# Mutations in a minibinder against a bacterial MaoC-like dehydratase

A phenylalanine, flanked by an arginine and a threonine, was the lone aromatic residue of the site on this bacterial MaoC-like dehydratase. The surrounding loops supplied lysines, a proline, a leucine and a valine. An 87-residue minibinder faced them with several strands and a loop.

Target sequence: MSKPDISTLSVGDSIGTQNISFSRADLVRYAGASGDFNPIHWNERFAQEVELPGVIAHGMLTMGAAVQLAVDWVGNPGAVLDYQTRFTKPVLVPDVEAGSVIEVRGVIGALDVAAGTARVDLTVLFNGEKALVKAQAIVRLS

Starting binder sequence: MKSEKKKVKGVTIEARPNVFSPPSFIVHIVAENEGDEEQSEEAKEILELAKREGGVIADVEEDKNGNVIEAFISASEELAREIMESR

Folding the sequences together gives this model.
Amino acid sequence: MSKPDISTLSVGDSIGTQNISFSRADLVRYAGASGDFNPIHWNERFAQEVELPGVIAHGMLTMGAAVQLAVDWVGNPGAVLDYQTRFTKPVLVPDVEAGSVIEVRGVIGALDVAAGTARVDLTVLFNGEKALVKAQAIVRLS
Amino acid sequence: MKSEKKKVKGVTIEARPNVFSPPSFIVHIVAENEGDEEQSEEAKEILELAKREGGVIADVEEDKNGNVIEAFISASEELAREIMESR
């Protein structure tokens, strides 16, 4: 398994991008796995009644999906030491097979050579607008 | 309060309920022209008001010169209303 070499990195370097899709079935699966059965994640009528445009993805599902970019980059999920974000805008998931897509971009926001870590800053977009803000993962490189 | 969006001096200000953390609100600020110092100053005045009144600055994006481009504030309904009404 080849990890990125911290000596070759600079703040501002891109670690790549990913497009990640969510279907209604994915939300049902996540509700079961997480125990979060809030009807805004599966009941269109209820979501609209509380003034959402429709069914939305769980914030934690979006957050978990987004960090995959960093996991793929370092090649080891166990290297993600810390991961925080704030949820700012819901990701609507229409009842179609294609679902919804988020775009995830990652850059190096900070390096700590002594600790052998990088902070990865994730930009997570739904329809061109940020769904997460201050999405930051600390990744062990050595 | 309901979601509200307005533009003041080239700055778009949106206050909306935070569906992920009710009963809080998100106040989203966007400078129409990146690098515009007057728009940045307007955004900074809003950020300072939020800090004084107990809001939490969730994120701030700045250009290389420290001009605010975009910001997100986590706020009570009362603070969100105060921000929207004061501008």
């Amino acid at each position: 398994m080849s990890k990125p070499d911290i000596s070759t990195l600079s703040v501002g370097d891109s670690i790549g991008t990913q497009n990640i899709s969510f279907s209604r079935a994915d939300l049902v699966r996540y509700a079961g796995a997480s125990g979060d059965f809030n009807p805004i994640h599966w009941n269109e009528r209820f979501a609209q009644e509380v003034e959402l445009p429709g069914v939305i993805a769980h914030g934690m599902l979006t957050m978990g999906a987004a960090v995959q970019l960093a996991v793929d980059w370092v090649g080891n999920p166990g290297a993600v030491l810390d991961y925080q974000t704030r949820f700012t805008k819901p990701v609507l998931v229409p009842d179609v097979e294609a679902g919804s897509v988020i775009e995830v971009r990652g850059v190096i926001g900070a390096l700590d050579v002594a600790a052998g870590t990088a902070r990865v800053d994730l930009t997570v977009l739904f329809n061109g607008e940020k769904a997460l803000v201050k999405a930051q993962a600390i990744v062990r490189l050595s | 309060m309901k979601s509200e969006k307005k533009k003041v001096k080239g700055v778009t200000i949106e206050a909306r309920p935070n569906v992920f953390s009710p009963p809080s609100f998100i106040v989203h600020i966007v400078a129409e022209n990146e690098g515009d110092e007057e728009q940045s100053e307007e955004a900074k005045e809003i950020l300072e008001l939020a800090k004084r009144e107990g809001g939490v600055i969730a994120d701030v994006e700045e250009d290389k010169n420290g001009n605010v481009i975009e910001a997100f504030i986590s706020a009570s309904e009362e603070l969100a209303r105060e921000i929207m009404e004061s501008r």

All structures and binding effects described here were computed, and would need experiments to confirm them. Each trial mutated the baseline, meaning the best design up to that point, and was judged against it.

## Trial 1: Tryptophan in place of Glu70

With tryptophan in place of Glu70, the binder was predicted to bind the target far less readily. Glu70, on the binder's fifth strand, had formed a salt bridge with target Lys130. Tryptophan has no charge to offer a lysine and needs much more room, and the variant could not be placed reliably on the target. Either the lost charge or the added bulk could have been responsible. The starting design remained the baseline.

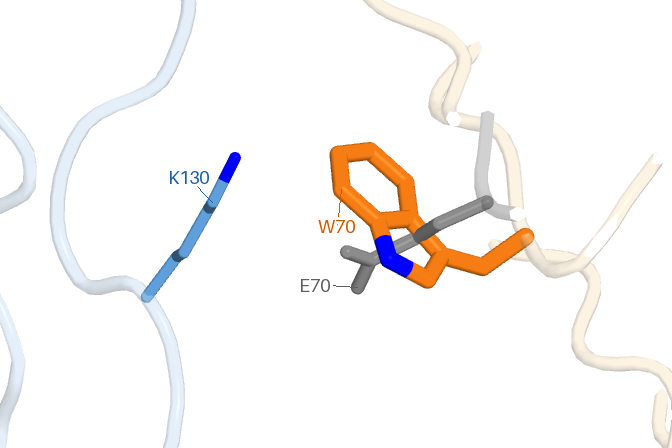
Tryptophan in place of Glu70 near target Lys130, with the old side chain in gray, the new one in orange and the target's residues in blue. The close-ups each come from a single predicted structure, whose polar contacts are dashed; some don't hold up in repeat predictions, and the text doesn't count them.

## Trial 2: Leucine in place of Arg16, isoleucine in place of Glu61

Compared with the baseline, the binder carrying leucine in place of Arg16 and isoleucine in place of Glu61 showed a large loss of predicted affinity. Arg16, on the second strand, had hydrogen-bonded to target Thr88, including its backbone, despite lying near the like charge of target Lys89. Glu61, on the fourth strand, had made a salt bridge with target Lys130. Hydrocarbon side chains can do neither job, and no dependable binding arrangement emerged. The two effects could not be separated, and both mutations were dropped.

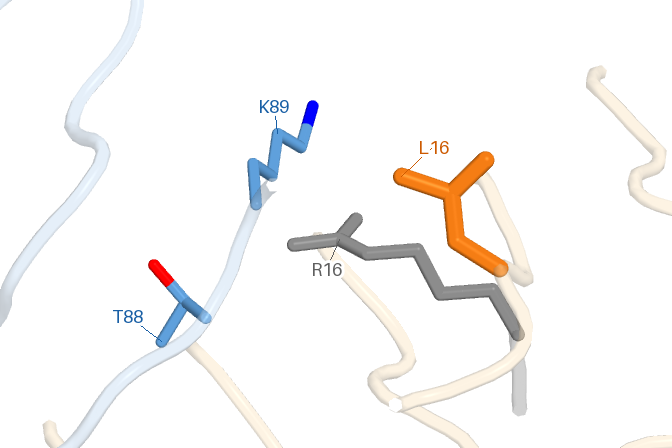
Leucine in place of Arg16, shown with target Thr88 and Lys89.

## Trial 3: Phenylalanine in place of Asp59

Phenylalanine in place of Asp59 in the binder was expected to lower affinity sharply. From the fourth strand, Asp59 had rested against target Val133 and Lys134 and hydrogen-bonded to the backbone of Lys134. The variant's position on the target was uncertain. A plausible reading was that this spot suited a short polar group able to approach the target's main chain, which a large nonpolar ring could not replace. Asp59 was kept.

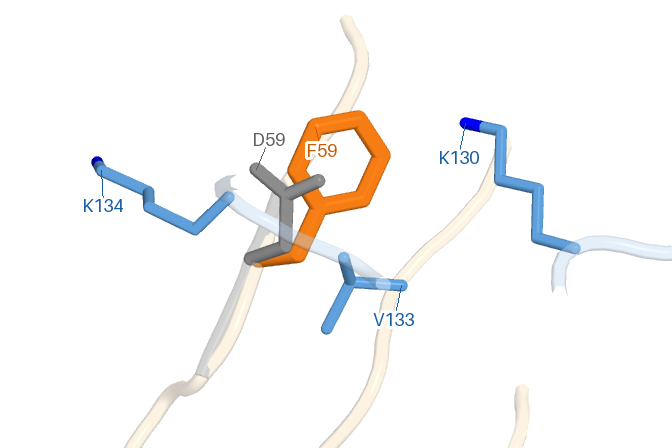
Phenylalanine in place of Asp59, overlaid on the earlier design's pose, with target Lys130, Val133 and Lys134.

## Trial 4: Alanine in place of Asp59, tyrosine in place of Phe72

Alanine in place of Asp59, together with tyrosine in place of Phe72, was modelled as a severe impairment of binding. Phe72, on the fifth strand, had lain against target Thr88, Lys130 and Val133. Tyrosine added a hydroxyl to that ring, which can be costly to bury without a partner, while alanine removed the carboxylate beside target Lys134. No trustworthy complex was obtained, and either mutation or both could have done the damage. Neither was carried forward.

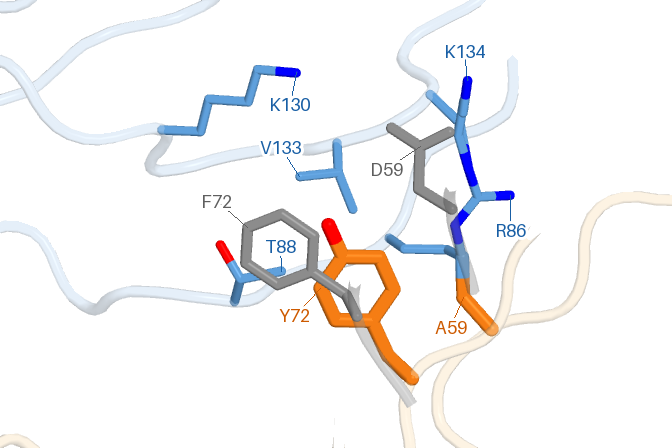
Tyrosine in place of Phe72 and alanine in place of Asp59, with target Arg86, Thr88, Lys130, Val133 and Lys134.

## Trial 5: Tyrosine in place of Val56, tryptophan in place of Glu61

Introducing tyrosine in place of Val56 and tryptophan in place of Glu61 lowered the binder's predicted affinity. Both positions lay on the fourth strand, where Val56 had only grazed target Arg86 and Glu61 had paired with target Lys130. With two bulky rings there, the binder had no well-defined placement. As in trial 2, losing the Glu61 charge was a possible cause, but a second mutation again clouded the comparison. The baseline stood.

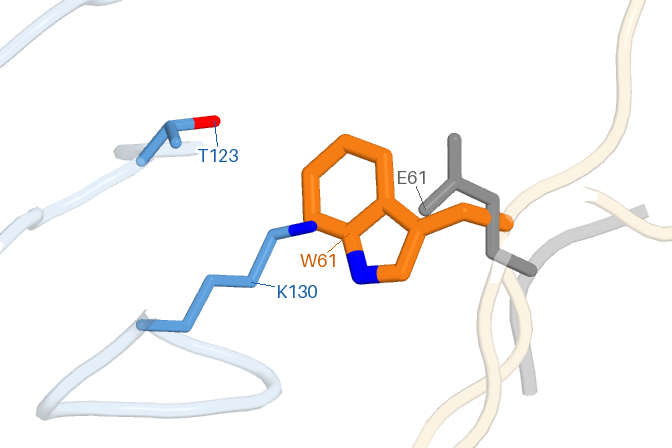
Tryptophan in place of Glu61, shown with target Thr123 and Lys130.

## Trial 6: Aspartate in place of Phe72

Given aspartate in place of Phe72, the binder was predicted to engage the target much less readily. The ring that had covered target Thr88, Lys130 and Val133 was gone, and the modelled complex became unreliable. Although an acid might seem a good neighbour for Lys130, a lysine also has a long hydrocarbon stem. This single mutation suggested that position 72 needed a broad nonpolar surface more than a charge. Phe72 stayed.

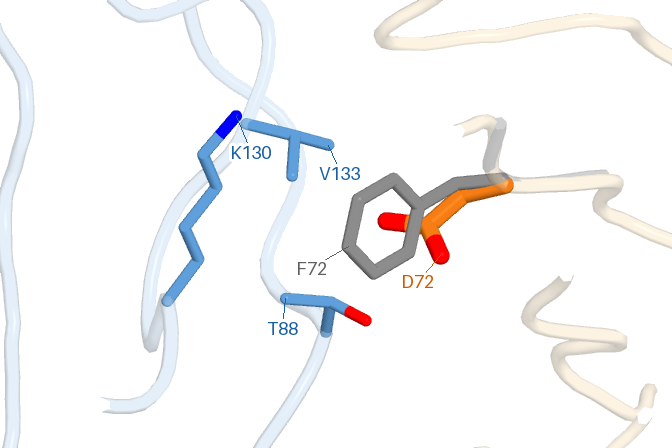
Aspartate in place of Phe72, overlaid on the earlier design's pose, with target Thr88, Lys130 and Val133.

## Trial 7: Serine in place of Phe20, aspartate in place of Glu70

Relative to the baseline, the binder with serine in place of Phe20 and aspartate in place of Glu70 showed a steep fall in computed affinity. Phe20 had reached from a binder loop to nestle against target Gly59, Phe87, Lys89 and Pro90, a surface too wide for serine to cover. Aspartate preserved the charge of Glu70 but shortened its reach toward target Lys130. The variant found no convincing position on the target, and the share of each mutation remained unknown. Both were discarded.

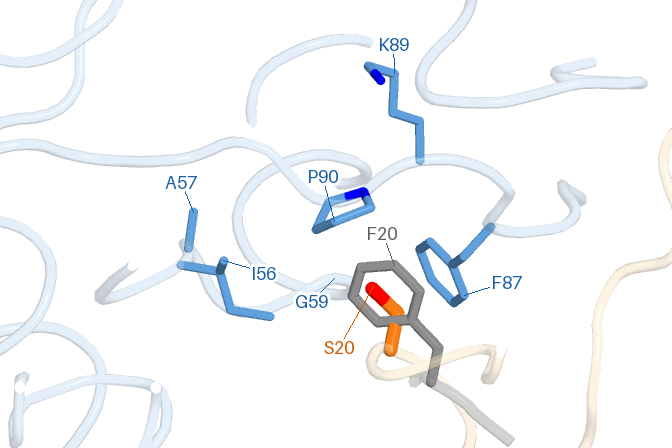
Serine in place of Phe20, with target Ile56, Ala57, Gly59, Phe87, Lys89 and Pro90.

## Trial 8: Aspartate in place of Ser74

Aspartate in place of Ser74 in the binder was expected to raise affinity for the target. Ser74, on the fifth strand, had made no lasting contact, whereas the aspartate formed a salt bridge with target Arg86. A carboxylate complements arginine in both charge and hydrogen bonding, so the gain probably came from adding that pairing at a previously idle position. This variant became the baseline.

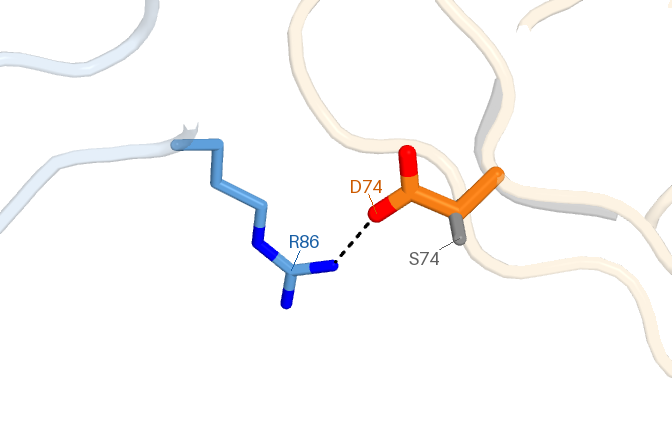
Aspartate in place of Ser74, shown with target Arg86.

## Trial 9: Tyrosine in place of Asn18

For tyrosine in place of Asn18, the prediction was a major impairment of binding. Asn18 had only brushed target Phe87, yet the tyrosine variant could not be positioned with any certainty. So slight a contact did not explain the result. The larger side chain may have crowded the interface or reshaped the binder loop that also held Val19 and Phe20. Asn18 was retained.

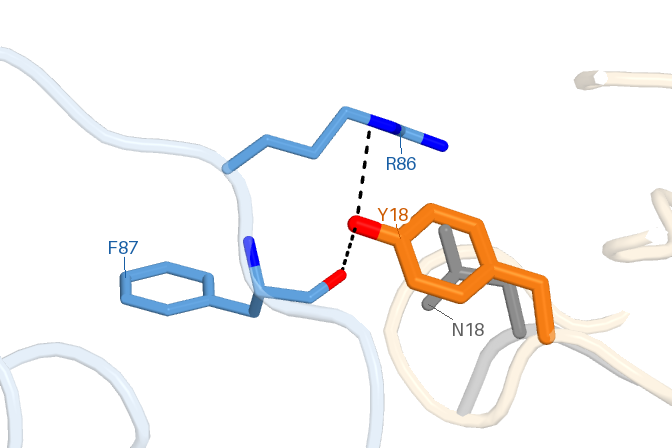
Tyrosine in place of Asn18, shown with target Arg86 and Phe87.

## Trial 10: Arginine in place of Lys2

Putting arginine in place of Lys2 kept the binder's predicted affinity about the same. Lys2, in a loop at the start of the chain, had formed a salt bridge with target Glu51. Arginine carried the same charge but held no consistent contact. The bridge therefore seemed to contribute little, as is common for charge pairs on flexible chain ends. The baseline kept Lys2.

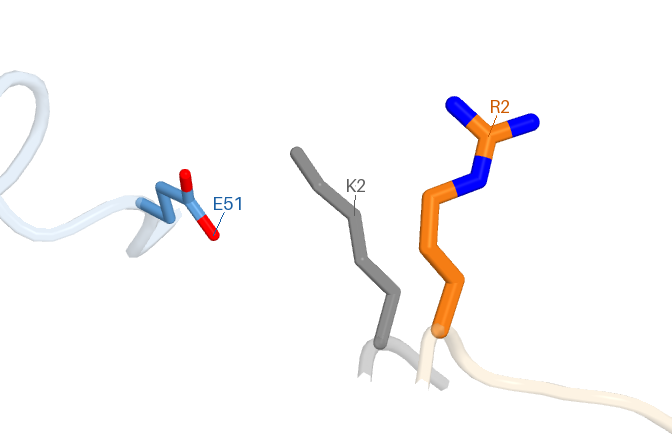
Arginine in place of Lys2, shown with target Glu51.

## Trial 11: Methionine in place of Ala58

With methionine in place of Ala58, the binder was predicted to bind more readily. Ala58, on the fourth strand, had scarcely reached target Arg86, Val133 and Lys134. The longer, flexible methionine settled against Arg86 and Val133, probably filling space that alanine had left open. The salt bridge from binder Asp74 to Arg86 disappeared in this model, so the new packing apparently outweighed its loss. Met58 joined Asp74 in the baseline.

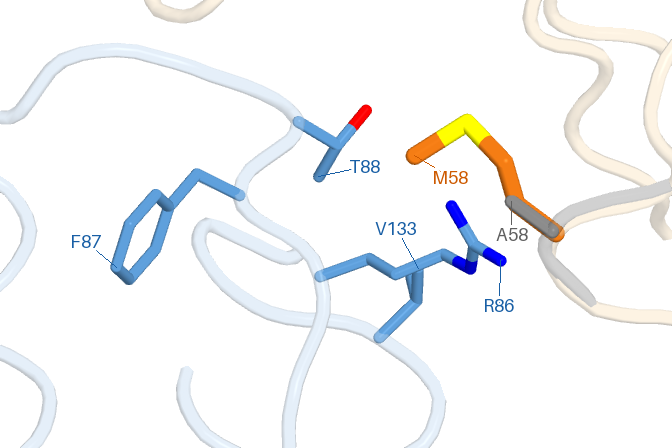
Methionine in place of Ala58, with target Arg86, Phe87, Thr88 and Val133.

## Trial 12: Leucine in place of Lys2, aspartate in place of Val56

Against the baseline, the binder carrying leucine in place of Lys2 and aspartate in place of Val56 showed a gain in predicted affinity. Where Val56 had only skimmed target Arg86, Asp56 formed a salt bridge with it, and the bridge from binder Asp74 returned. Lys2 had by then been in marginal contact with target Glu51, and Leu2 made no persistent contact. The acids around Arg86 offered the likelier explanation, although neither mutation was tested alone. Both were carried forward.

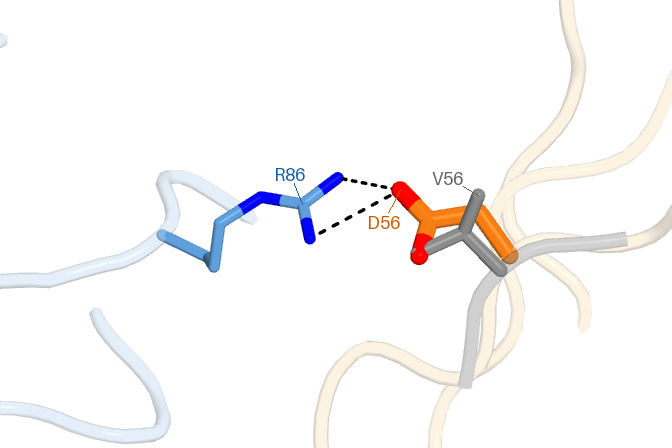
Aspartate in place of Val56, shown with target Arg86.

## Trial 13: Aspartate in place of Phe20

Aspartate in place of Phe20 in the binder was expected to lower affinity. In the baseline, this loop phenylalanine had pressed against target Phe87, Lys89 and Pro90. Aspartate stayed in touch with Phe87 alone and gained no salt bridge to Lys89. As at position 72, a nearby lysine did not make an acid a good substitute for a ring, probably because the contact was mainly nonpolar. Phe20 was kept.

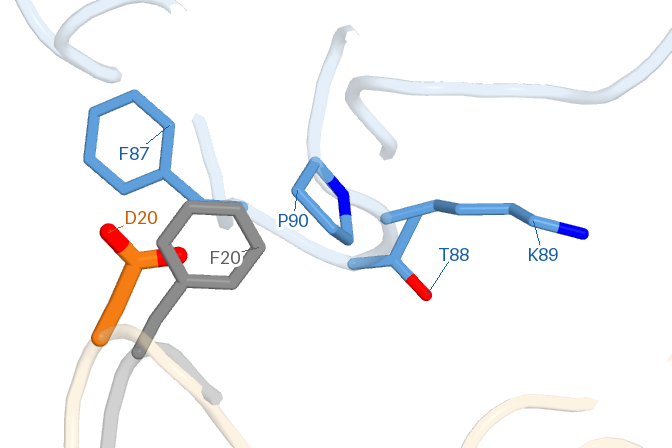
Aspartate in place of Phe20, with target Phe87, Thr88, Lys89 and Pro90.

## Trial 14: Serine in place of Asp74

Serine in place of Asp74 was computed to be a probable wash for binding. Restoring the original fifth-strand residue exchanged the salt bridge with target Arg86 for a faint contact. The aspartate had helped in trial 8, but binder Asp56 and Met58 had since engaged the same arginine and may have made it largely redundant. The baseline retained Asp74.

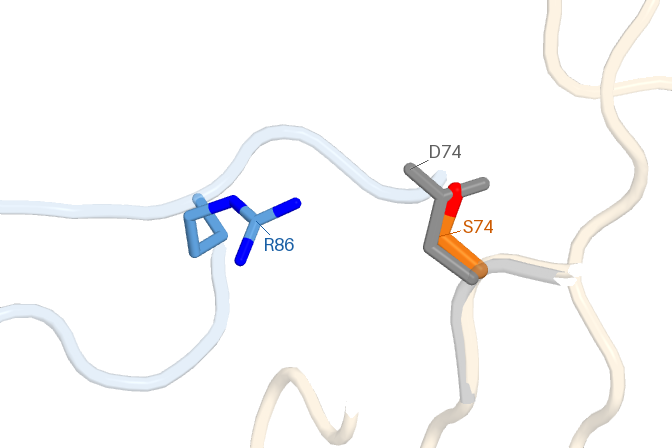
Serine in place of Asp74, shown with target Arg86.

## Trial 15: Tyrosine in place of Val19

Introducing tyrosine in place of Val19 left the binder's predicted affinity essentially intact. From its loop, Val19 had leaned on target Leu52 and Pro90. Tyrosine preserved that packing and added a hydrogen bond to the backbone of target Glu51. The bond brought no evident benefit, perhaps because it merely replaced hydrogen bonds to water. Val19 stayed in the baseline.

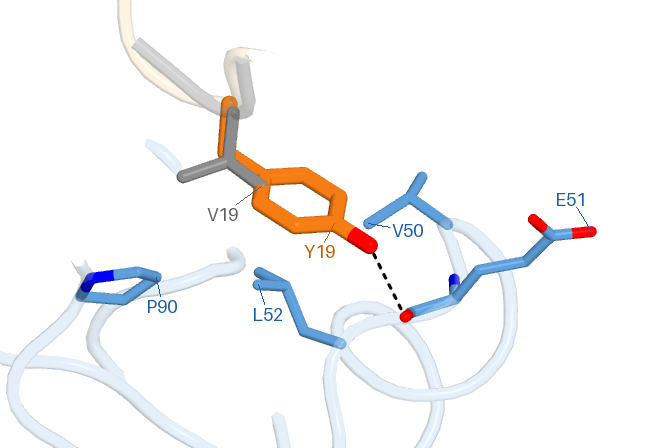
Tyrosine in place of Val19, with target Val50, Glu51, Leu52 and Pro90.

## Trial 16: Glutamate in place of Arg16, lysine in place of Glu70

Bearing glutamate in place of Arg16 and lysine in place of Glu70, the binder was predicted to bind far less readily. Arg16 had hydrogen-bonded to target Thr88, while Glu70 had lain along target Lys130 and paired with its charge. Neither replacement maintained a contact. Glutamate removed the like-charge clash with target Lys89, but its side chain could not donate hydrogen bonds as arginine can, and Lys70 was probably repelled by Lys130. The cost could not be divided between the two reversals, and neither was adopted.

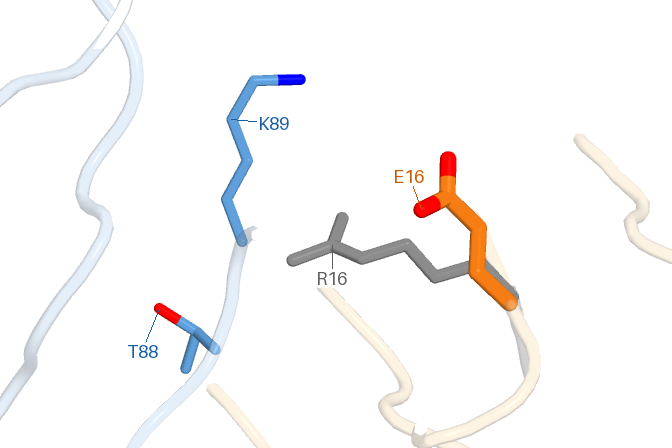
Glutamate in place of Arg16, shown with target Thr88 and Lys89.

## The final design

The best design was the variant from trial 12, whose predicted binding was far better than that of the start and whose interface was modelled with confidence. It carried leucine in place of Lys2, aspartate in place of Val56, methionine in place of Ala58 and aspartate in place of Ser74.

Final binder sequence: MLSEKKKVKGVTIEARPNVFSPPSFIVHIVAENEGDEEQSEEAKEILELAKREGGDIMDVEEDKNGNVIEAFIDASEELAREIMESR

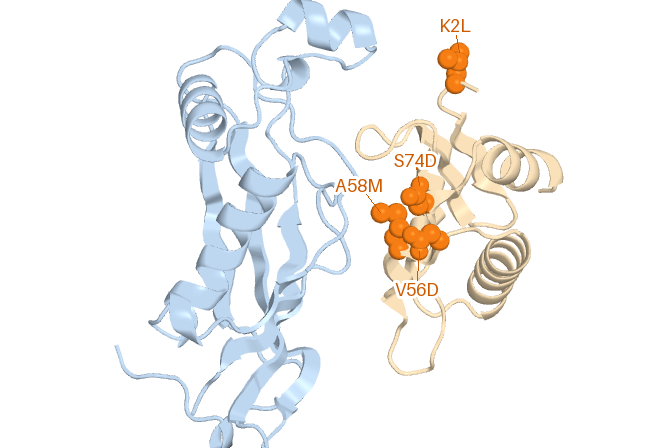
The whole final complex, with the target in pale blue, the binder in pale orange and the side chains that differ from the start as orange spheres.

## What the target wanted from a binder

The predictions favored nonpolar packing combined with acids facing the target's basic residues. Binder Phe20 supplied a ring against target Phe87, Lys89 and Pro90, and binder Phe72 did the same against target Thr88, Lys130 and Val133. At binder position 58, methionine was preferred to alanine beside target Arg86 and Val133.

Among polar groups, the favored design presented Asp56 and Asp74 to target Arg86, though Asp74 appeared dispensable once Asp56 and Met58 were present. It also kept Glu61 and Glu70 facing target Lys130, Asp59 at the backbone of target Lys134, and Arg16 hydrogen-bonded to target Thr88. The case for Arg16 and Glu61 was less direct, since they were only ever mutated alongside another residue.

The predictions disfavored acids in place of either phenylalanine and large aromatic residues at binder positions 18, 59 and 70. Binder positions 2 and 19 tolerated the mutations tried there.